Scientist: Which surface of the target, a polyketide cyclase from Gammaproteobacteria, does this nanobody cover? Both chains are numbered sequentially.

Target: MWQANFQTTTDVPAENLYRAITDFNAWNKWDRGIEHTRLIGDAKAGGKFILKPKGGPAVKITIEKMWPYEVIDVAHLPLAKMRTVHKYVRVGDTTHIHMELQIWGLLGFLWRKIIGENQIKEAAEQTKAFVDYARVI

Starting nanobody: QVQLQESGGGLVQAGGSLRLSCAASGSIASALSMTWYRQAPGKQREWVATMINDGRTRYASSVEGRFTLSRDNAKNTVYLQMNSLKPEDTAVYYCNLFKGSRDYWGQGTQVTVSS

In silico complex, binder last:
């Protein structure tokens, strides 16, 4: 199992961040690496959505946890799983943003290099885009 | 690779108006967000207003109702119309553009509101 994390803070309320991340039809609006996402059924724990990245095949994602203000999703990759934790914690006038990424499975080492390491490398800029989006909606 | 130049700042009496411009050297139509910040001497930089790509906007509570954010994609320019200015609005105003996974910043323009 490979694991990595990223943390930052913002003045955007945790509720706004949670509302943005749980709109599983709109992830392409803040993540430029995503062509589109499409929710299947209801947005809840056990629910699913499709994520079509730019330049790659569509991936099915299971919503493992959805509880304010936390979402855990599991991407089903060829011979691997990628779990992402999105957690927002209000502390005074600031919101702490926690992201954890876990990759495991027979081809986990491959998906670490294709997806995982790049996501951590770009986490600060991607989070900035997400926060700017969440601030407005 | 995108350069931003703010203009339109200056000295104005309380109750007056100014329009700030942020001219970009490249297209703003593909930007994910366009934001104004301000920083008064000795204070932390403060968020003022943000527009996202589809045109929706949000304002800090201290300026809502007085400031209006707009854009002109044909001129690659973002505007901040500032009405009913108060001495507390005195600051250097910075334009920020988030495009292509990068932040771009202008050098800032001074706004001074006299009582």
């Amino acid at each position: 199992m490979w694991q990595a994390n990223f943390q930052t803070t913002t003045d955007v309320p945790a509720e706004n961040l949670y509302r943005a991340i749980t709109d599983f039809n709109a992830w392409n609006k803040w993540d430029r690496g995503i062509e589109h996402t499409r929710l299947i059924g209801d947005a809840k724990a056990g629910g699913k959505f499709i994520l079509k990245p730019k330049g790659g095949p569509a991936v099915k994602i299971t919503i493992e946890k959805m509880w304010p203000y936390e979402v855990i999703d599991v991407a089903h990759l060829p011979l691997a799983k990628m779990r992402t934790v999105h957690k927002y914690v209000r502390v005074g006038d600031t919101t702490h943003i926690h992201m954890e990424l876990q990759i495991w499975g027979l081809l986990g080492f491959l998906w670490r290099k294709i997806i995982g390491e790049n996501q951590i490398k770009e986490a600060a800029e991607q989070t900035k885009a997400f926060v700017d989006y969440a601030r407005v909606i | 690779q995108v350069q931003l130049q703010e203009s339109g700042g200056g000295l104005v009496q309380a109750g007056g108006s100014l329009r700030l411009s942020c001219a970009a050297s490249g297209s703003i139509a593909s930007a994910l967000s366009m934001t104004w910040y301000r920083q008064a001497p000795g204070k932390q930089r403060e968020w003022v207003a943000t527009m996202i790509n589809d045109g929706r906007t949000r304002y800090a509570s201290s300026v809502e109702g007085r400031f209006t954010l707009s854009r002109d994609n044909a001129k690659n320019t973002v505007y901040l119309q500032m009405n009913s200015l108060k001495p507390e609005d005195t600051a250097v105003y910075y334009c920020n553009l988030f495009k292509g996974s990068r932040d771009y910043w202008g050098q800032g323009t001074q706004v001074t509101v006299s009582s």

Colleague: Mainly the C-terminal helix, plus a short helix and loop nearer the N-terminus. All structures and binding outcomes here are computed, with nothing measured.

Scientist: The starting design has no reliable pose to give us contacts. What happens to binding with F98Y and D103E in the binder's CDR3?

Colleague: Predicted binding improves greatly, and this becomes the parent, the design we build on. Y98 lies against the target's E125, K128 and A129 and hydrogen-bonds to the E125 backbone, while E103 forms a salt bridge with K128. The added hydroxyl and longer acid may both help.

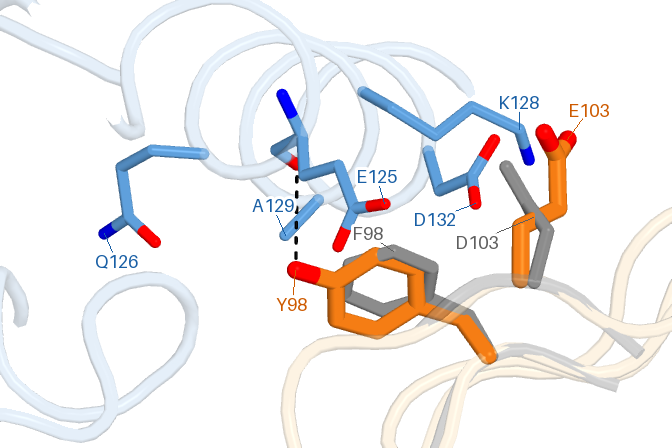
F98Y and D103E near the target's E125, K128 and A129, with old side chains gray, new ones orange and target residues blue. Here and below, any dashes link polar atoms that lie close in one sampled model; a bond that most other predictions lack is treated as absent in the text.

Scientist: The binder's N53, in CDR2, has no steady contact. Is binding preserved, improved or reduced following N53Y?

Colleague: Improved, in the prediction, so we keep it. The ring rests on the target's K29 and Y133. The binder's L32 also shifts from R32 to A129, and its framework Y37 gains a hydrogen bond to K128, so the benefit may be partly indirect.

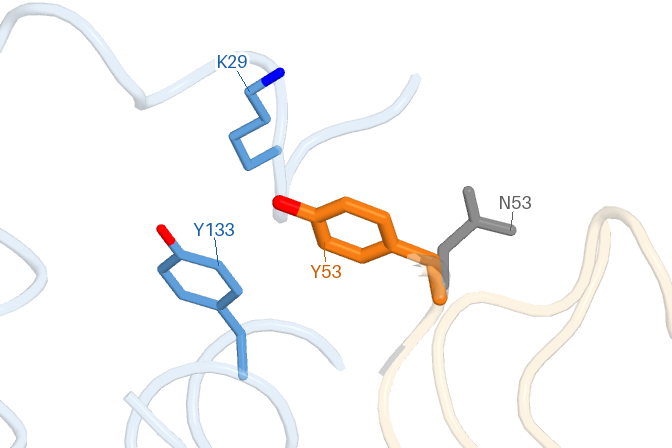
N53Y beside the target's K29 and Y133.

Scientist: The binder's L32, in CDR1, touches W30 and A129, and its T50, in CDR2, touches V136. Do L32F and T50Y make a better binder?

Colleague: No, a much worse one is predicted, with no reliable pose. Either ring could crowd the interface.

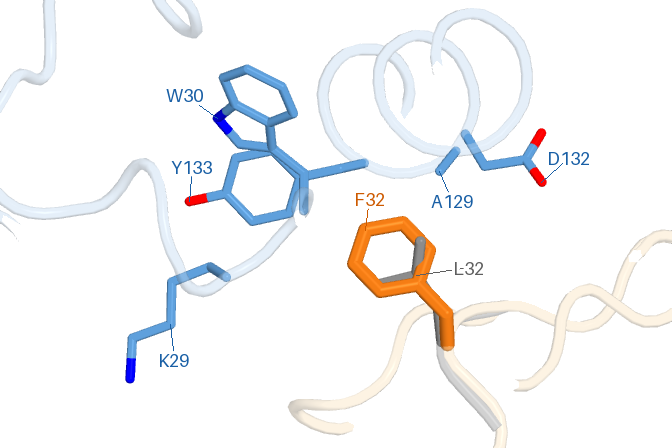
Overlay of L32F near the target's W30, A129 and Y133.

Scientist: The binder's T57, in CDR2, grazes V136, and its N96, in CDR3, hydrogen-bonds to K128. With T57V and N96D, would you expect stronger or weaker binding?

Colleague: Neither; the prediction is comparable, so the parent stays. V57 still grazes V136. D96 forms a salt bridge with K128, but nearby D132 repels it and Y37 loses its hydrogen bond, perhaps cancelling the gain.

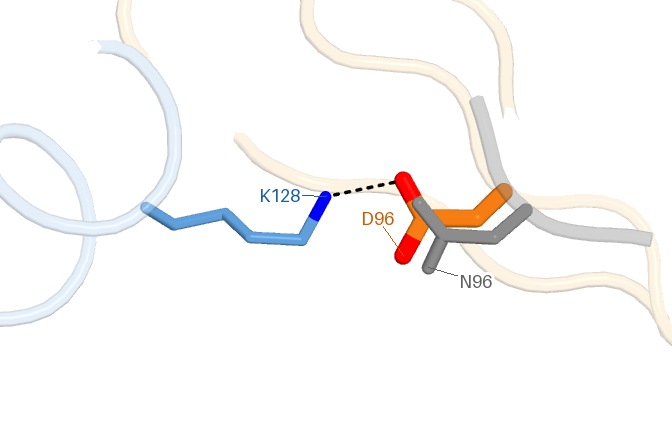
N96D beside the target's K128.

Scientist: What happens when the binder's Y53, resting on K29 and Y133, is changed by Y53K?

Colleague: Predicted binding stays level, and we retain tyrosine. Lysine finds no steady partner, so the ring's contacts alone don't explain the earlier gain.

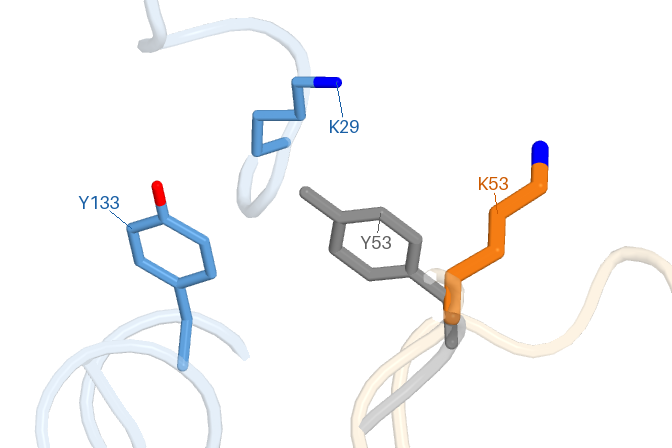
Y53K near the target's K29 and Y133.

Scientist: The binder's T50 sits on V136, and its R102, in CDR3, brushes E125. How does binding fare following T50I and R102Y?

Colleague: It is predicted to fall sharply. The nanobody adopts another pose, with I50 on the target's L107 and Y102 lacking a steady contact. Either change could be responsible.

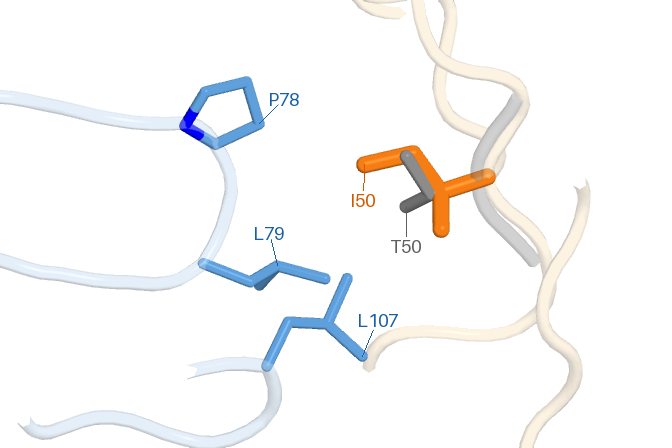
Overlay of T50I near the target's P78, L79 and L107.

Scientist: The binder's I52, in CDR2, nestles against Y133 and V136. Does I52T make a better binder?

Colleague: No, the predicted binder is far worse and has no dependable pose. A smaller, polar side chain probably covers that hydrophobic patch poorly.

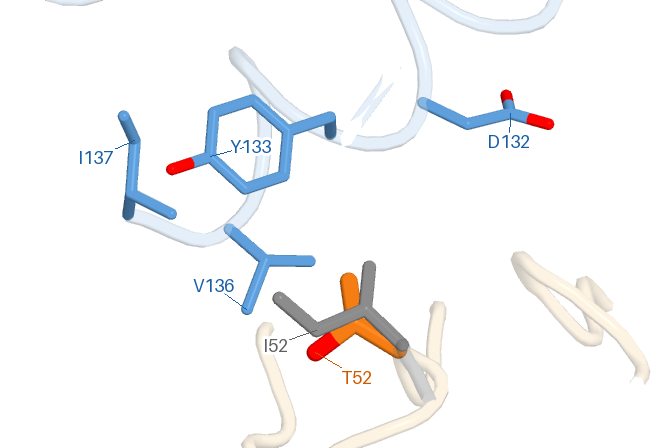
Overlay of I52T near the target's Y133 and V136.

Scientist: The binder's T50 meets V136, and its S101, in CDR3, skims R32 and E125. Stronger or weaker with T50Y and S101G?

Colleague: Much weaker, as modelled, with no settled pose. Both designs containing T50Y lose the pose, suggesting too little room for a ring there.

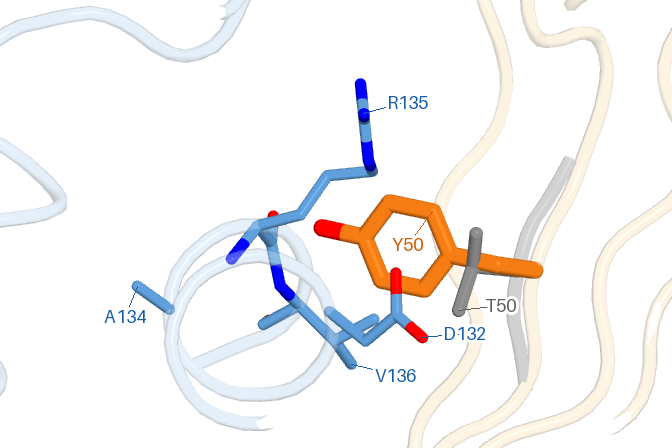
Overlay of T50Y near the target's D132, R135 and V136.

Scientist: The binder's S33, in CDR1, touches and hydrogen-bonds to D132, while N96 bonds to K128. What happens with S33G and N96D?

Colleague: Predicted binding deteriorates greatly. The pose changes, leaving G33 just reaching the target's P78 and D96 without a steady partner. N96D was tolerated alongside T57V, so I suspect the missing serine hydroxyl.

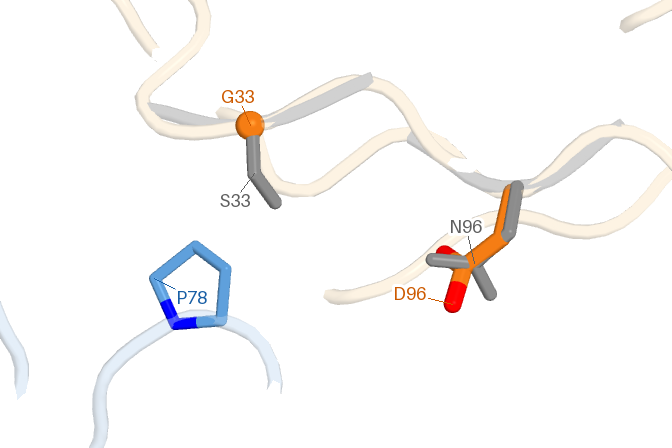
Overlay of S33G and N96D with the target's P78.

Scientist: The binder's R58, in CDR2, lies on V136 and hydrogen-bonds to its backbone. Is binding preserved, improved or reduced following R58S?

Colleague: Greatly reduced, by prediction, and no clear pose emerges. Serine is probably too short to reach the end of that helix.

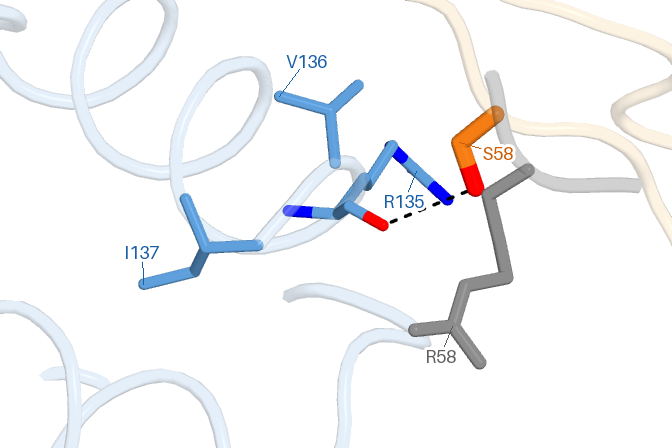
R58S near the target's R135, V136 and I137.

Scientist: The binder's I52 covers Y133 and V136, and S101 skims R32 and E125. Do I52V and S101H make a better binder?

Colleague: No, a far worse one is expected, without a reliable pose. Shortening position 52 may hurt, as with threonine, but histidine could also contribute.

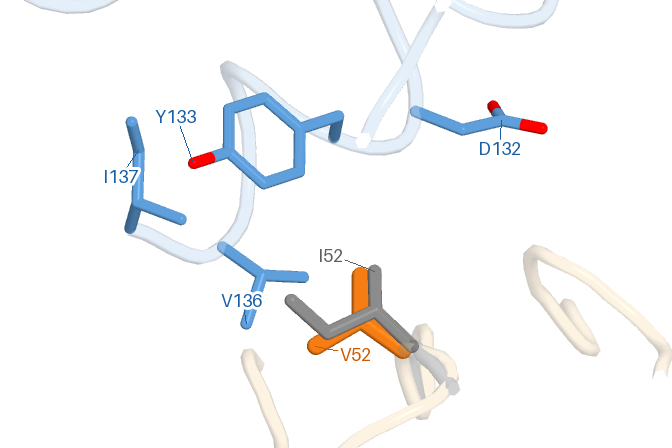
Overlay of I52V near the target's Y133 and V136.

Scientist: The binder's Y98 bonds to the E125 backbone and lies along E125, K128 and A129, while R102 brushes E125. Stronger or weaker with Y98H and R102M?

Colleague: Much weaker in the model, with the pose unresolved. Histidine may lack tyrosine's reach, though removing arginine's charge could matter too.

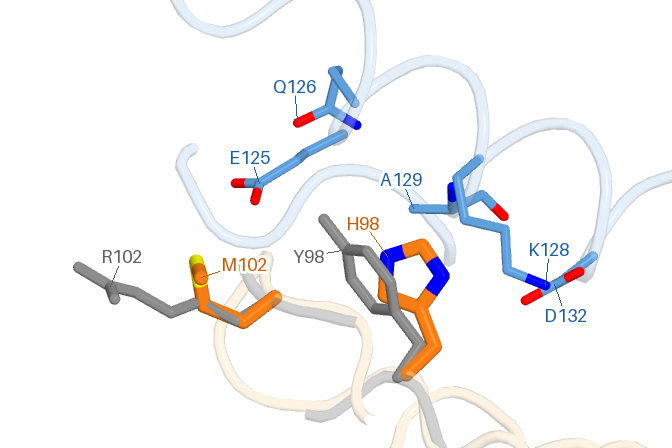
Overlay of Y98H and R102M near the target's E125, K128 and A129.

Scientist: The binder's T57 grazes V136, and N96 bonds to K128. What happens with T57Q and N96Y?

Colleague: Predicted binding deteriorates badly, and no pose holds. Tyrosine may crowd K128, but I can't separate its effect from glutamine's.

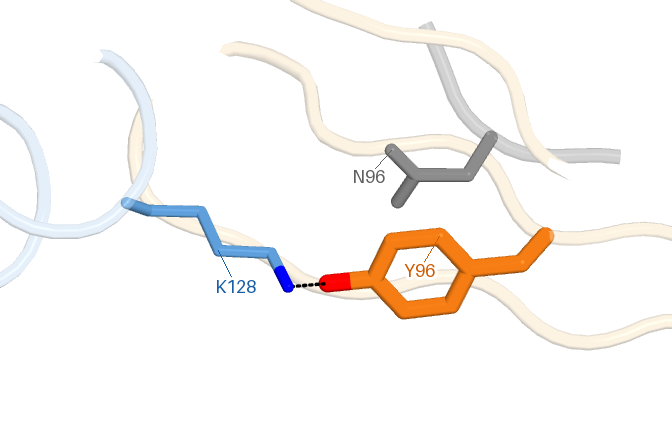
N96Y beside the target's K128.

Scientist: The binder's S101 skims R32 and E125. Is binding preserved, improved or reduced following S101G alone?

Colleague: Improved, by prediction, giving a new parent. Glycine makes the same faint contacts, so they don't explain it; backbone freedom might. This also points to T50Y as the problem in their earlier pairing.

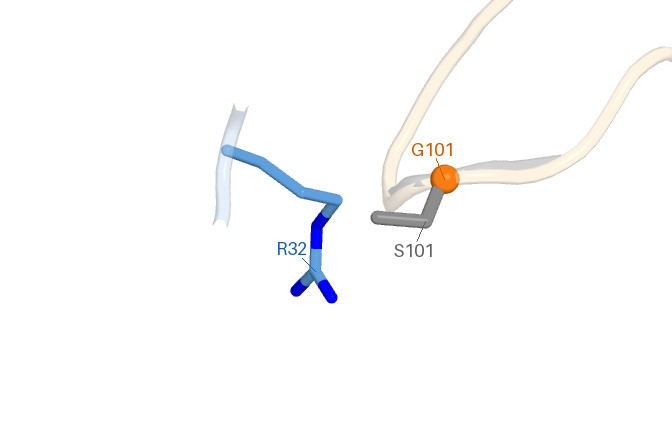
S101G near the target's R32.

Scientist: In CDR3, G100 just reaches the target's R32, and G101 skims R32 and E125. Do G100D and G101K make a better binder?

Colleague: Yes, they are predicted to, and both carry forward. D100 forms a salt bridge with R32, K101 lightly touches R32, G33, E122 and E125, and the binder's L32 lies against W30. Matching charges plausibly helps, and glycine is evidently not required at 101.

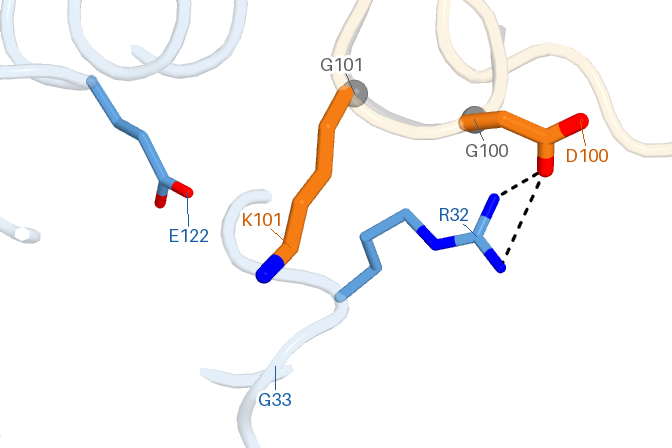
G100D and G101K near the target's R32, G33 and E122.

Scientist: The binder's L32 touches W30 and A129. Stronger or weaker with L32F alone?

Colleague: Neither; predicted binding is comparable, so leucine stays. F32 adds contact with Y133, and K101 pairs with E122. However, Y53 trades its packing for a hydrogen bond to the K29 backbone, and Y37 loses its bond to K128. Gains and losses seem to balance.

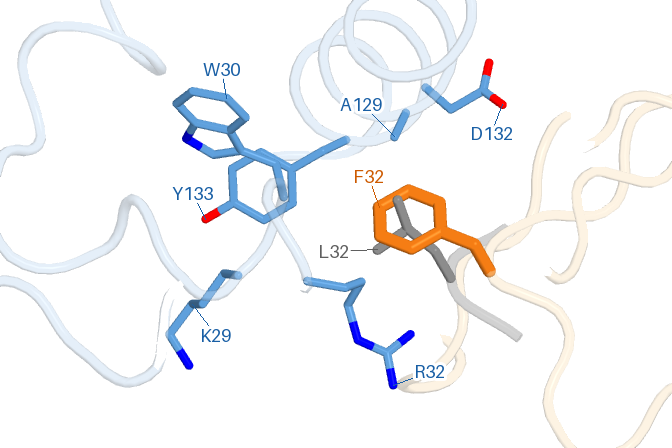
L32F among the target's W30, A129 and Y133.

Scientist: The binder's Y98 still lies along E125, K128 and A129, with R102 brushing E125. What happens with Y98S and R102P?

Colleague: Predicted binding deteriorates greatly. S98 only grazes A129, P102 has no steady contact, and S33 lets go of D132, although Y37 bonds to it instead. Losing the ring probably unseats the interface, and proline may also distort the loop.

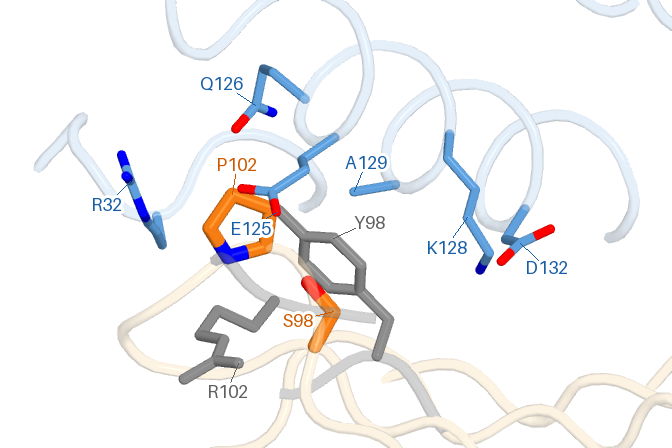
Y98S and R102P near the target's E125, K128 and A129.

Scientist: The binder's D100 pairs with the target's R32. Is binding preserved, improved or reduced following D100W?

Colleague: Sharply reduced, in the prediction. Tryptophan finds no steady contact, and a new K101 salt bridge to E122 doesn't compensate. Both the lost charge and the added bulk may count.

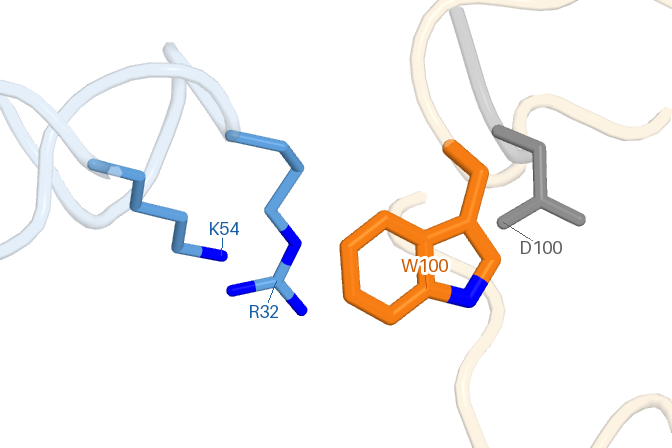
D100W near the target's R32 and K54.

Scientist: Which design is best overall?

Colleague: The one carrying N53Y, F98Y, G100D, S101K and D103E. It has a confidently modelled interface and far better predicted binding than the start.

Final nanobody: QVQLQESGGGLVQAGGSLRLSCAASGSIASALSMTWYRQAPGKQREWVATMIYDGRTRYASSVEGRFTLSRDNAKNTVYLQMNSLKPEDTAVYYCNLYKDKREYWGQGTQVTVSS

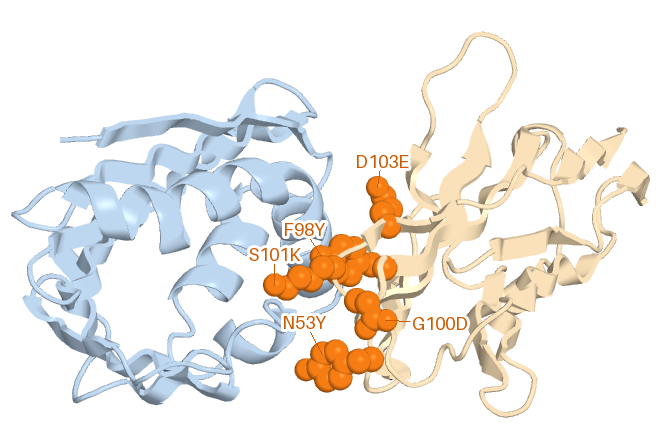
The final complex, with the target pale blue, the binder pale orange and side chains that differ from the start as orange spheres.

Scientist: What does this target want from a binder?

Colleague: The predictions favor tyrosine at binder position 98 against the C-terminal helix, isoleucine at 52 over Y133 and V136, and a long arginine at 58 reaching the V136 backbone. They favor polar partners for the target's charges: S33 for D132, Y37, N96 and E103 for K128, and D100 for R32. Framework W47 rests on R135.

There is some latitude elsewhere: leucine or phenylalanine at 32, tyrosine or lysine at 53, and glycine or lysine at 101. The predictions argue against shortening 52 or 58 and against tryptophan at 100. Less certainly, since those changes come in pairs, they discourage larger residues at 50, a ring at 96, glycine at 33, and replacing Y98 or R102.